# Side-chain changes in a nanobody directed at a bacterial HD-GYP domain protein

The starting design was a 115-residue nanobody (VHH) that did not settle into a reliable modelled position on its target, a bacterial HD-GYP domain-containing protein. All structures and effects described here came from computation, not experiment.

Target sequence: MGYPRGLKGQEIPLAARIFAVVDVYDALTSDRPYRKAWPKEKALAYLQEQGGKQLDPEVVAAFLRLIQEASEP

Starting nanobody: QVQLQESGGGLVQAGGSLRLSCAASGSIDDLEHVTWYRQAPGKQREWVATMYFSGFTSYASSVEGRFTLSRDNAKNTVYLQMNSLKPEDTAVYYCNLLWDADEYWGQGTQVTVSS

Residues are numbered sequentially along each chain, not by an antibody scheme. All changes were in the binder, and each candidate was compared with its parent sequence, the best design up to that point.

## Candidate 1

Following Phe53→Leu in CDR2 and Asp102→Thr in CDR3, the target was predicted to be bound less well than by the parent sequence. The changes removed an aromatic ring and a negative charge. Neither design had a dependable pose, so contacts could not explain the decline.

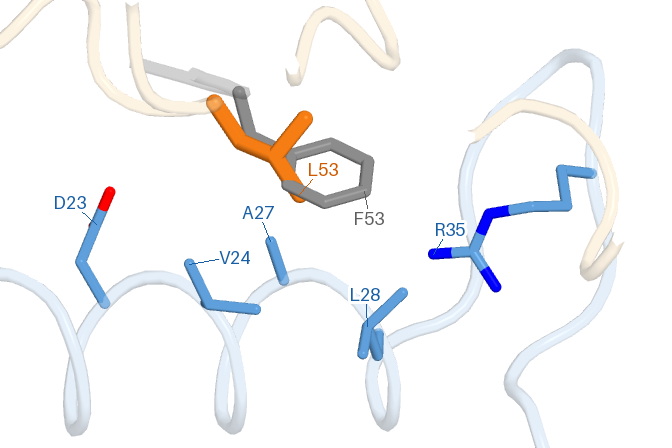
Phe53→Leu near target Asp23, Val24, Ala27 and Leu28, with the old side chain gray, the new one orange and target residues blue. These views use one predicted model apiece and draw its polar contacts as dashes; a bond that most other predictions lack is treated as absent in the text.

## Candidate 2

With Thr50→Ser and Tyr52→His in CDR2, the nanobody was expected to bind less strongly. Both new side chains offered less nonpolar surface, but placement remained too uncertain to identify a cause. The starting design was kept.

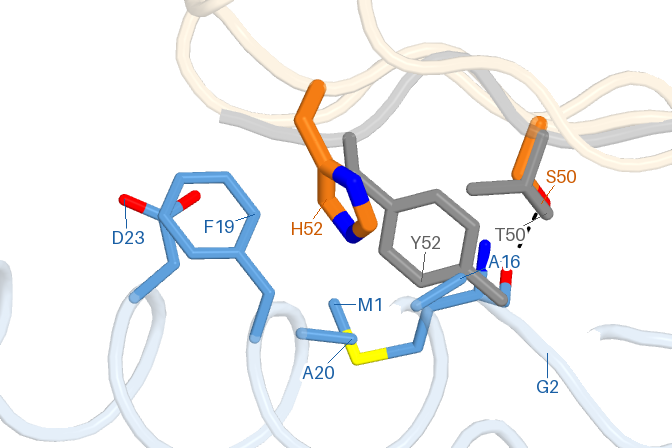
Tyr52→His and Thr50→Ser near target Phe19, Ala20 and Asp23, with the old binder overlaid on the new pose.

## Candidate 3

The pair Ser54→Leu (CDR2) and Leu98→Met (CDR3) was classed as reducing predicted affinity. A hydroxyl gave way to a hydrophobic group, and a branched side chain to a more flexible one. Again, no trustworthy interface emerged to interpret.

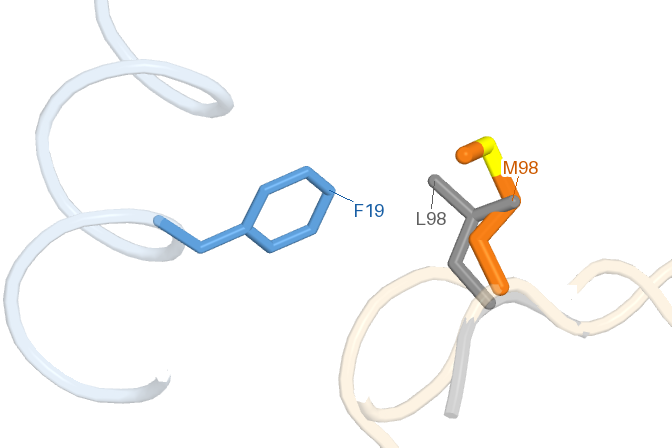
Leu98→Met and target Phe19, with the old binder overlaid on the new pose.

## Candidate 4

In the variant carrying Thr50→Met and Phe53→Trp, the modelled interaction was weakened. Enlarging these CDR2 side chains left the binding position unresolved, and the starting design remained the parent.

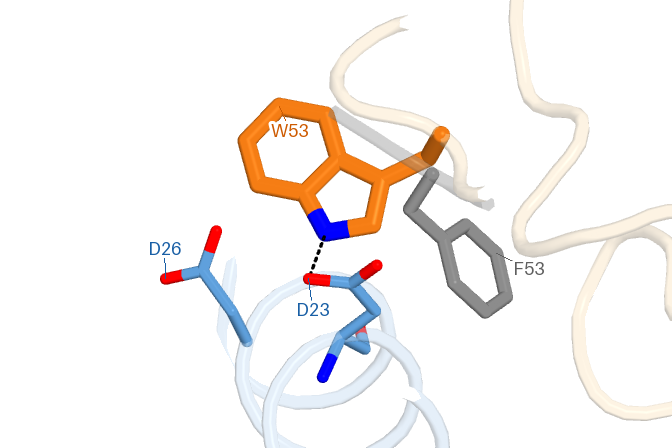
Phe53→Trp near target Asp23 and Asp26, with the old binder overlaid on the new pose.

## Candidate 5

After Glu32→Asp in CDR1 and Ser58→Arg in CDR2, predicted binding was better than the parent's. A credible pose appeared, in which Arg58 lay against target Ala16 and hydrogen-bonded to the backbone of target Gln54. Asp32 only grazed target Arg32.

Arginine's long reach and hydrogen-bond donors may have helped anchor CDR2, although the two changes were not tested separately. This candidate became the parent sequence.

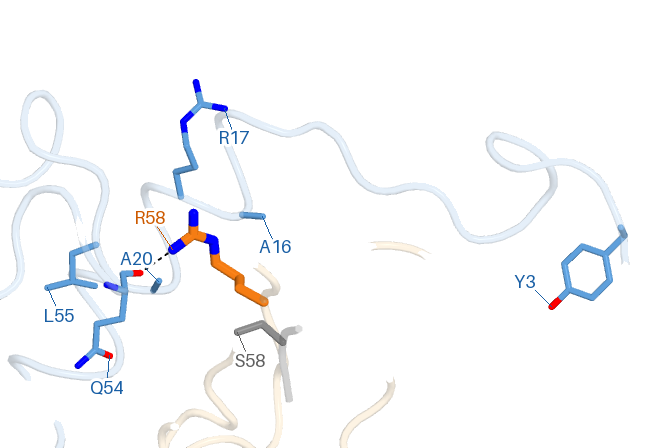
Ser58→Arg near target Ala16, Arg17 and Gln54.

## Candidate 6

Changed by Tyr52→Trp and Phe53→Tyr, the binder was predicted to bind far less strongly. In the parent, Tyr52 covered target Ala20 and Val24 and hydrogen-bonded to the target's Gln54 backbone. Phe53 rested on target Val24 and Ala27, with its own backbone bonded to target Asp23.

The candidate had no reliable pose. Extra bulk and a new hydroxyl may have fitted poorly on this helical surface of small, nonpolar residues.

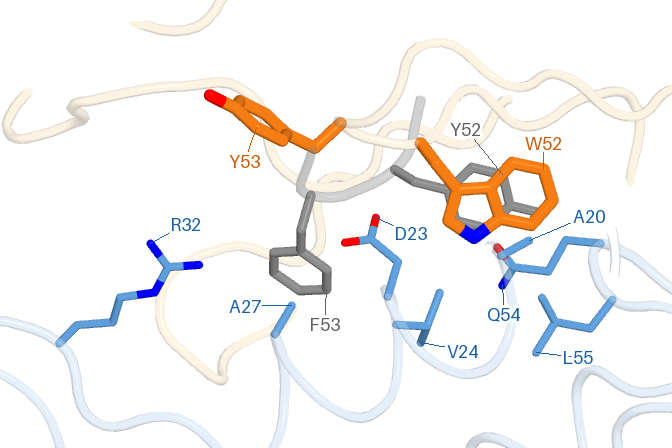
Tyr52→Trp and Phe53→Tyr near target Ala20, Asp23, Val24, Ala27 and Gln54.

## Candidate 7

Tyr52→His with Arg58→Thr was classed as affinity-reducing in the prediction. Both original residues had hydrogen-bonded to the backbone of target Gln54, and the shorter replacements may have been unable to reach it. The pose became uncertain, and the parent was retained.

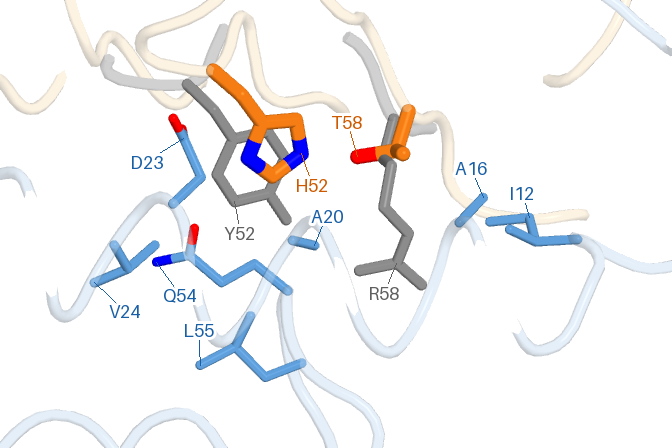
Tyr52→His and Arg58→Thr near target Ala16, Ala20, Val24 and Gln54.

## Candidate 8

With Phe56→Ser (CDR2) and Leu98→Pro, the computed interaction was weakened. Phe56 had packed against target Phe19, and Leu98 against target Leu28, Trp38 and Tyr46. The binder shifted, leaving Ser56 brushing target Ile12 and Pro98 on target Val24.

Binder Phe53 also lost its contacts with target Asp23 and Val24. Shrinking two hydrophobic side chains probably removed packing that had held the binder in place.

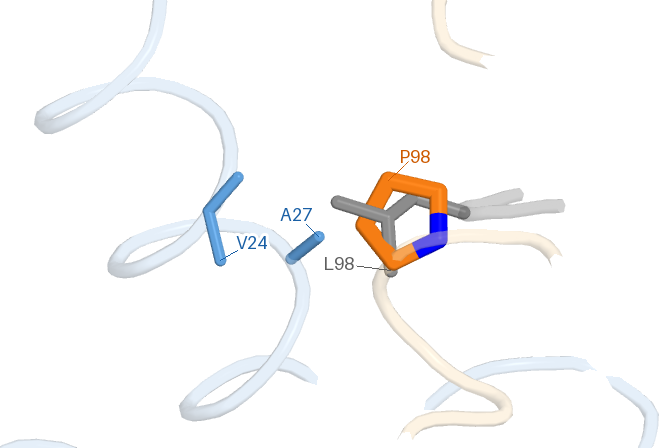
Leu98→Pro near target Val24 and Ala27, with the old binder overlaid on the new pose.

## Candidate 9

Following Phe53→Trp and Phe56→Trp, the target was expected to be bound less well. The phenylalanines had lain against target Val24, Ala27 and Phe19, whereas the candidate could not be placed with confidence. At least one of these sites may have lacked room for the larger indole ring.

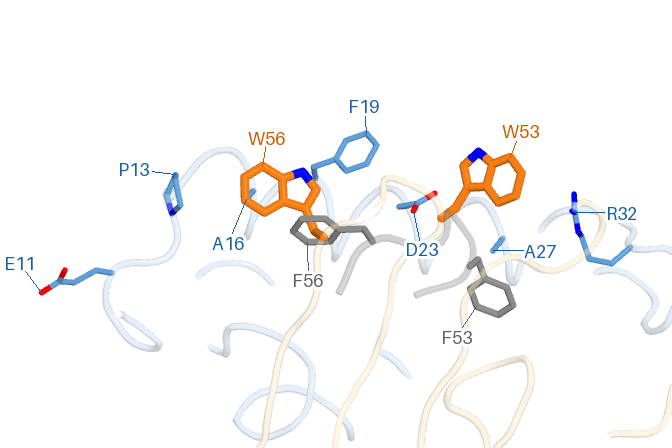
Phe56→Trp and Phe53→Trp near target Ala16, Phe19, Asp23 and Ala27.

## Candidate 10

Given His33→Leu (CDR1) and Ala101→Thr (CDR3), the nanobody was predicted to bind more strongly. His33 had hydrogen-bonded to target Gln54, whereas Leu33 packed against target Val24 and Tyr46. Position 101 kept its backbone hydrogen bond to target Lys42.

Binder Tyr52 gained a second hydrogen bond to target Gln54 and contact with target Leu55. Binder Asp100 gained a backbone bond to target Trp38, while binder Ser54 lost contact with target Phe19. Leucine plausibly suited its nonpolar neighbours and freed the glutamine for Tyr52, but its contribution was not isolated. Both changes were carried forward.

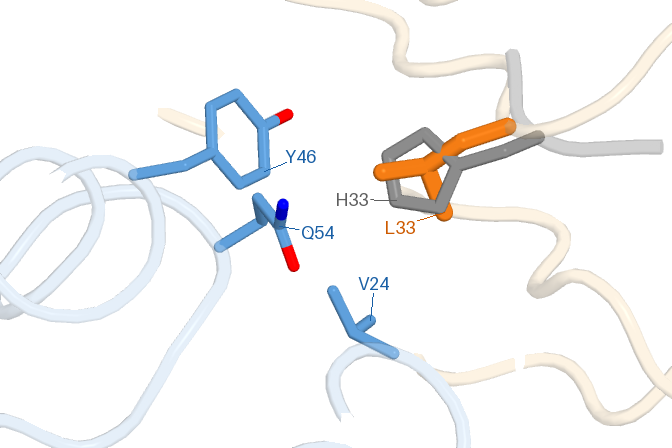
His33→Leu near target Val24, Tyr46 and Gln54.

## Candidate 11

The combination of Leu98→Trp and Thr101→Glu fell into the class of lower predicted affinity. Trp98 kept leucine's contacts with target Trp38 and Tyr46 and also reached target Leu28. In place of the backbone bond to target Lys42, Glu101 formed a salt bridge with it, and also bonded to and packed against target Trp38.

However, binder Tyr52 lost one hydrogen bond to target Gln54, binder Phe53 left target Leu28, and binder Asp100 lost its backbone bond to target Trp38. These losses may have outweighed the local gains.

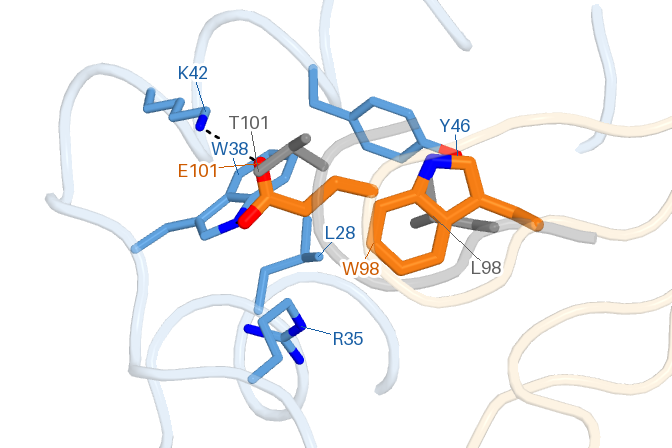
Leu98→Trp and Thr101→Glu near target Leu28, Trp38, Lys42 and Tyr46.

## Candidate 12

In the Tyr52→Asn, Ser54→Tyr variant, the predicted interaction was greatly weakened, and no dependable pose remained. Asparagine lacked the ring that had spanned target Ala20, Val24 and Leu55. Ser54 had hydrogen-bonded to target Asp23 through both backbone and side chain, a close arrangement that tyrosine was probably too large to reproduce.

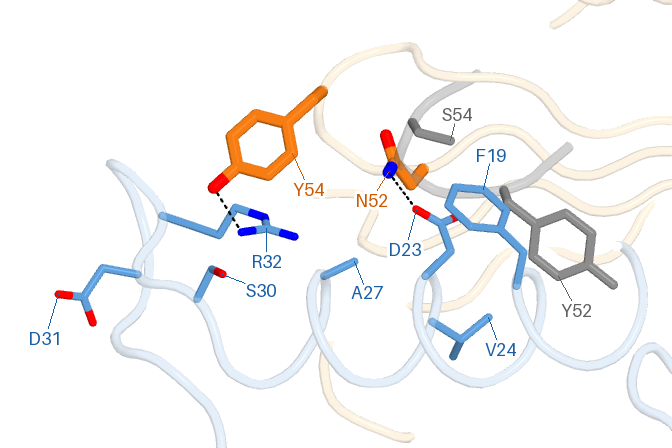
Tyr52→Asn and Ser54→Tyr near target Phe19, Asp23, Val24 and Ala27.

## Candidate 13

After Phe53→Tyr and Thr101→Val, modelled binding was worse than the parent's. Tyr53 retained the contacts with target Asp23, Val24 and Ala27, but touched target Arg32 instead of Leu28, perhaps because its hydroxyl favored a more polar neighbour. Val101 lost the backbone bond to target Lys42 and only skimmed that residue and target Trp38. Either change could have caused the decline.

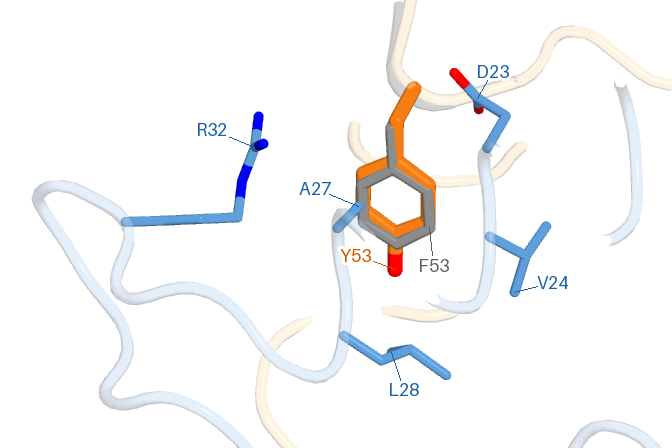
Phe53→Tyr near target Val24, Ala27, Leu28 and Arg32.

## Candidate 14

With Tyr52→Trp and Phe53→Leu, the binder was expected to bind much less strongly. The parent's contacts with target Ala20, Val24, Leu28 and Gln54 gave way to an uncertain placement. Tryptophan at 52 had now accompanied a large decline twice, suggesting that it could not mimic tyrosine's shape and hydroxyl, although position 53 changed both times.

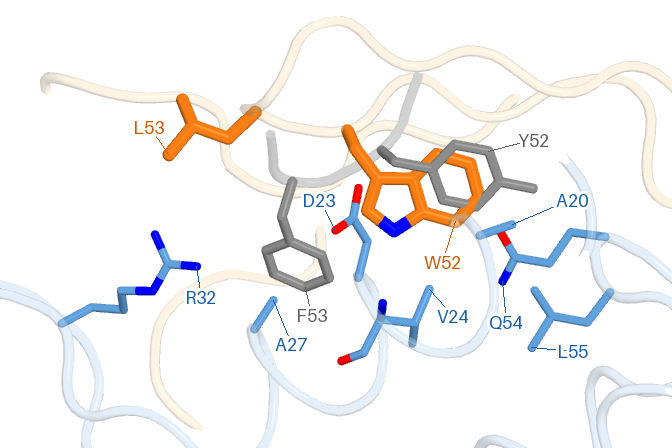
Tyr52→Trp and Phe53→Leu near target Ala20, Val24, Ala27 and Gln54.

## Candidate 15

Leu98→Gln with Asp100→Tyr, both in CDR3, was classed as strongly reducing predicted affinity. Leu98 had packed against target Trp38 and Tyr46, and the Asp100 backbone had bonded to the same tryptophan. The binder was no longer reliably positioned. A polar amide probably suited this aromatic patch poorly, and the added ring may have disturbed the loop.

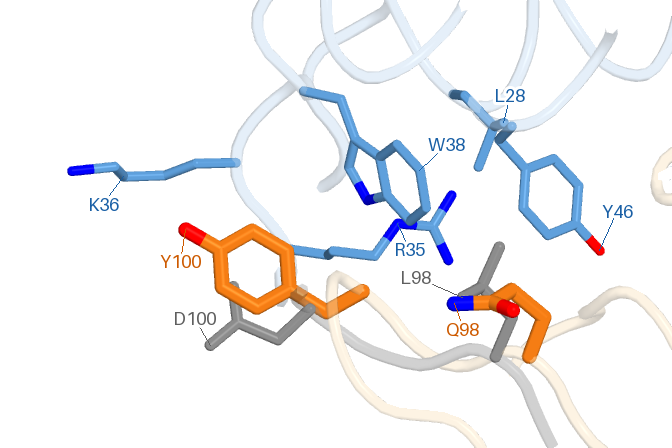
Asp100→Tyr and Leu98→Gln near target Leu28, Trp38 and Tyr46.

## Candidate 16

In the variant with Asp32→Glu and Thr57→Leu (CDR2), the modelled interaction was strengthened. Asp32 had made only glancing contact with target Arg32 and Arg35, whereas Glu32, longer by one methylene, formed salt bridges with both. Position 57 had no consistent target contact before or after.

Better reach was therefore the likelier explanation, though an indirect effect of Leu57 was not excluded. This candidate, with the original glutamate restored, became the parent sequence.

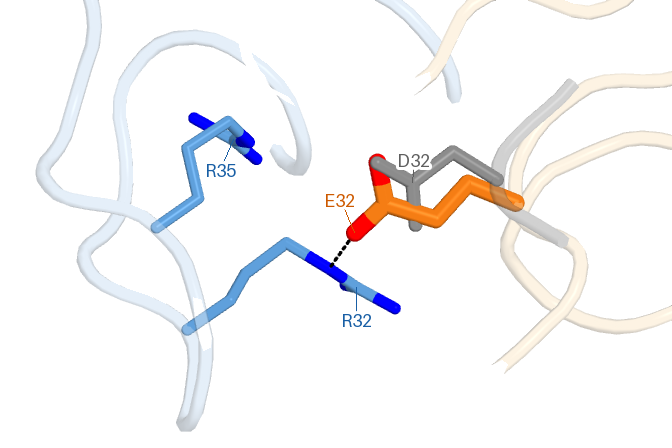
Asp32→Glu near target Arg32 and Arg35.

## Candidate 17

Following Thr50→Gln and Phe56→Tyr, the target was predicted to be bound far less well. Thr50 had lightly touched target Gln54, and Phe56 had rested on target Ala16 and Phe19. The candidate lacked a credible pose, possibly because glutamine crowded the interface or the new hydroxyl was unsuited to nonpolar surroundings.

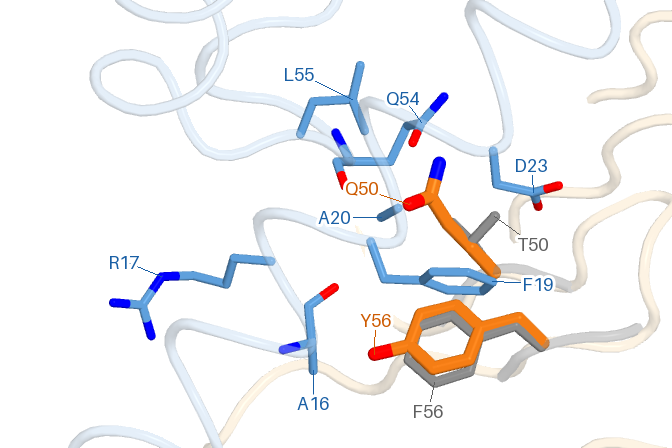
Phe56→Tyr and Thr50→Gln near target Ala16, Phe19 and Gln54, with the variant overlaid on the parent's pose.

## Candidate 18

Once changed by Glu32→Tyr and Arg58→Ala, the nanobody was computed to bind much more weakly. Neither new residue held a lasting target contact. The salt bridges to target Arg32 and Arg35 disappeared, as did Arg58's packing against target Arg17 and its bond to the target's Gln54 backbone.

The binder moved, gaining some contacts but pulling its Leu33 off target Val24 and Tyr46. This suggested that one or both charged residues had helped set its orientation.

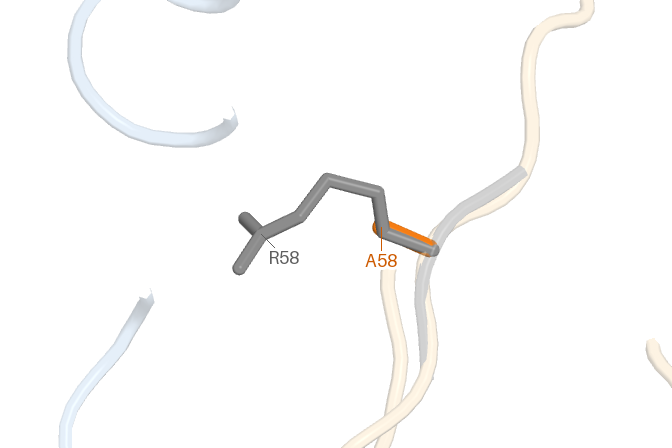
Arg58→Ala, with the old binder overlaid on the new pose and no target residue close enough to draw.

## Candidate 19

Tyr52→Lys with Phe53→Tyr was classed as sharply lowering predicted affinity, and the pose became indeterminate. A flexible, charged lysine was presumably a poor substitute for the ring on target Ala20, Val24 and Leu55. Tyr53 had been compatible with a defined pose in candidate 13, which pointed toward position 52 without proving it responsible.

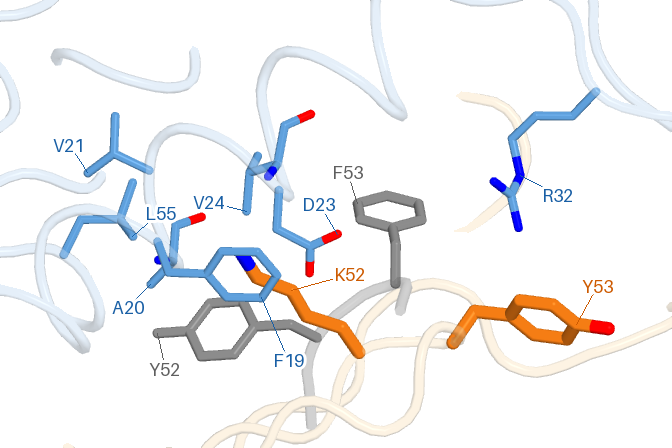
Tyr52→Lys and Phe53→Tyr near target Ala20, Asp23, Val24 and Leu55, with the variant overlaid on the parent's pose.

## The resulting design

Candidate 16 was the best overall, with a confidently modelled interface and far better predicted binding than the starting design. Its net changes were His33→Leu, Thr57→Leu, Ser58→Arg and Ala101→Thr.

Final nanobody: QVQLQESGGGLVQAGGSLRLSCAASGSIDDLELVTWYRQAPGKQREWVATMYFSGFLRYASSVEGRFTLSRDNAKNTVYLQMNSLKPEDTAVYYCNLLWDTDEYWGQGTQVTVSS

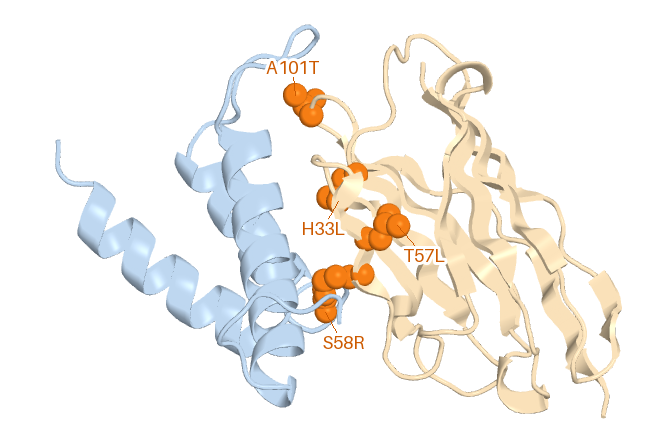
The final complex, with the target pale blue, the binder pale orange and side chains that differ from the start shown as orange spheres.

## What the predictions favored

Because changes came in pairs, preferences at single positions were inferences. The predictions favored closely fitting hydrophobic side chains on the target's helices: binder Tyr52 over target Ala20, Val24 and Leu55, Phe53 over target Val24, Ala27 and Leu28, and Phe56 over target Ala16 and Phe19. Binder Leu33 and Leu98 extended this packing to target Tyr46, with Leu98 also meeting target Trp38.

Polar contacts appeared to depend on reach. The favored arrangement had a small Ser54 at target Asp23, Tyr52 and a long Arg58 bonding to target Gln54, and Glu32 bridging target Arg32 and Arg35. The backbones of binder Asp100 and Thr101 engaged target Trp38 and Lys42, while framework Tyr37 and Trp47 lay against target Lys53.

The predictions disfavored every candidate that replaced Tyr52, Phe53, Phe56 or Leu98, whether with a larger, smaller or more polar residue. They also disfavored those that enlarged Ser54, altered Thr50 or shortened Arg58, and new contacts gained at the expense of the existing hydrogen bonds.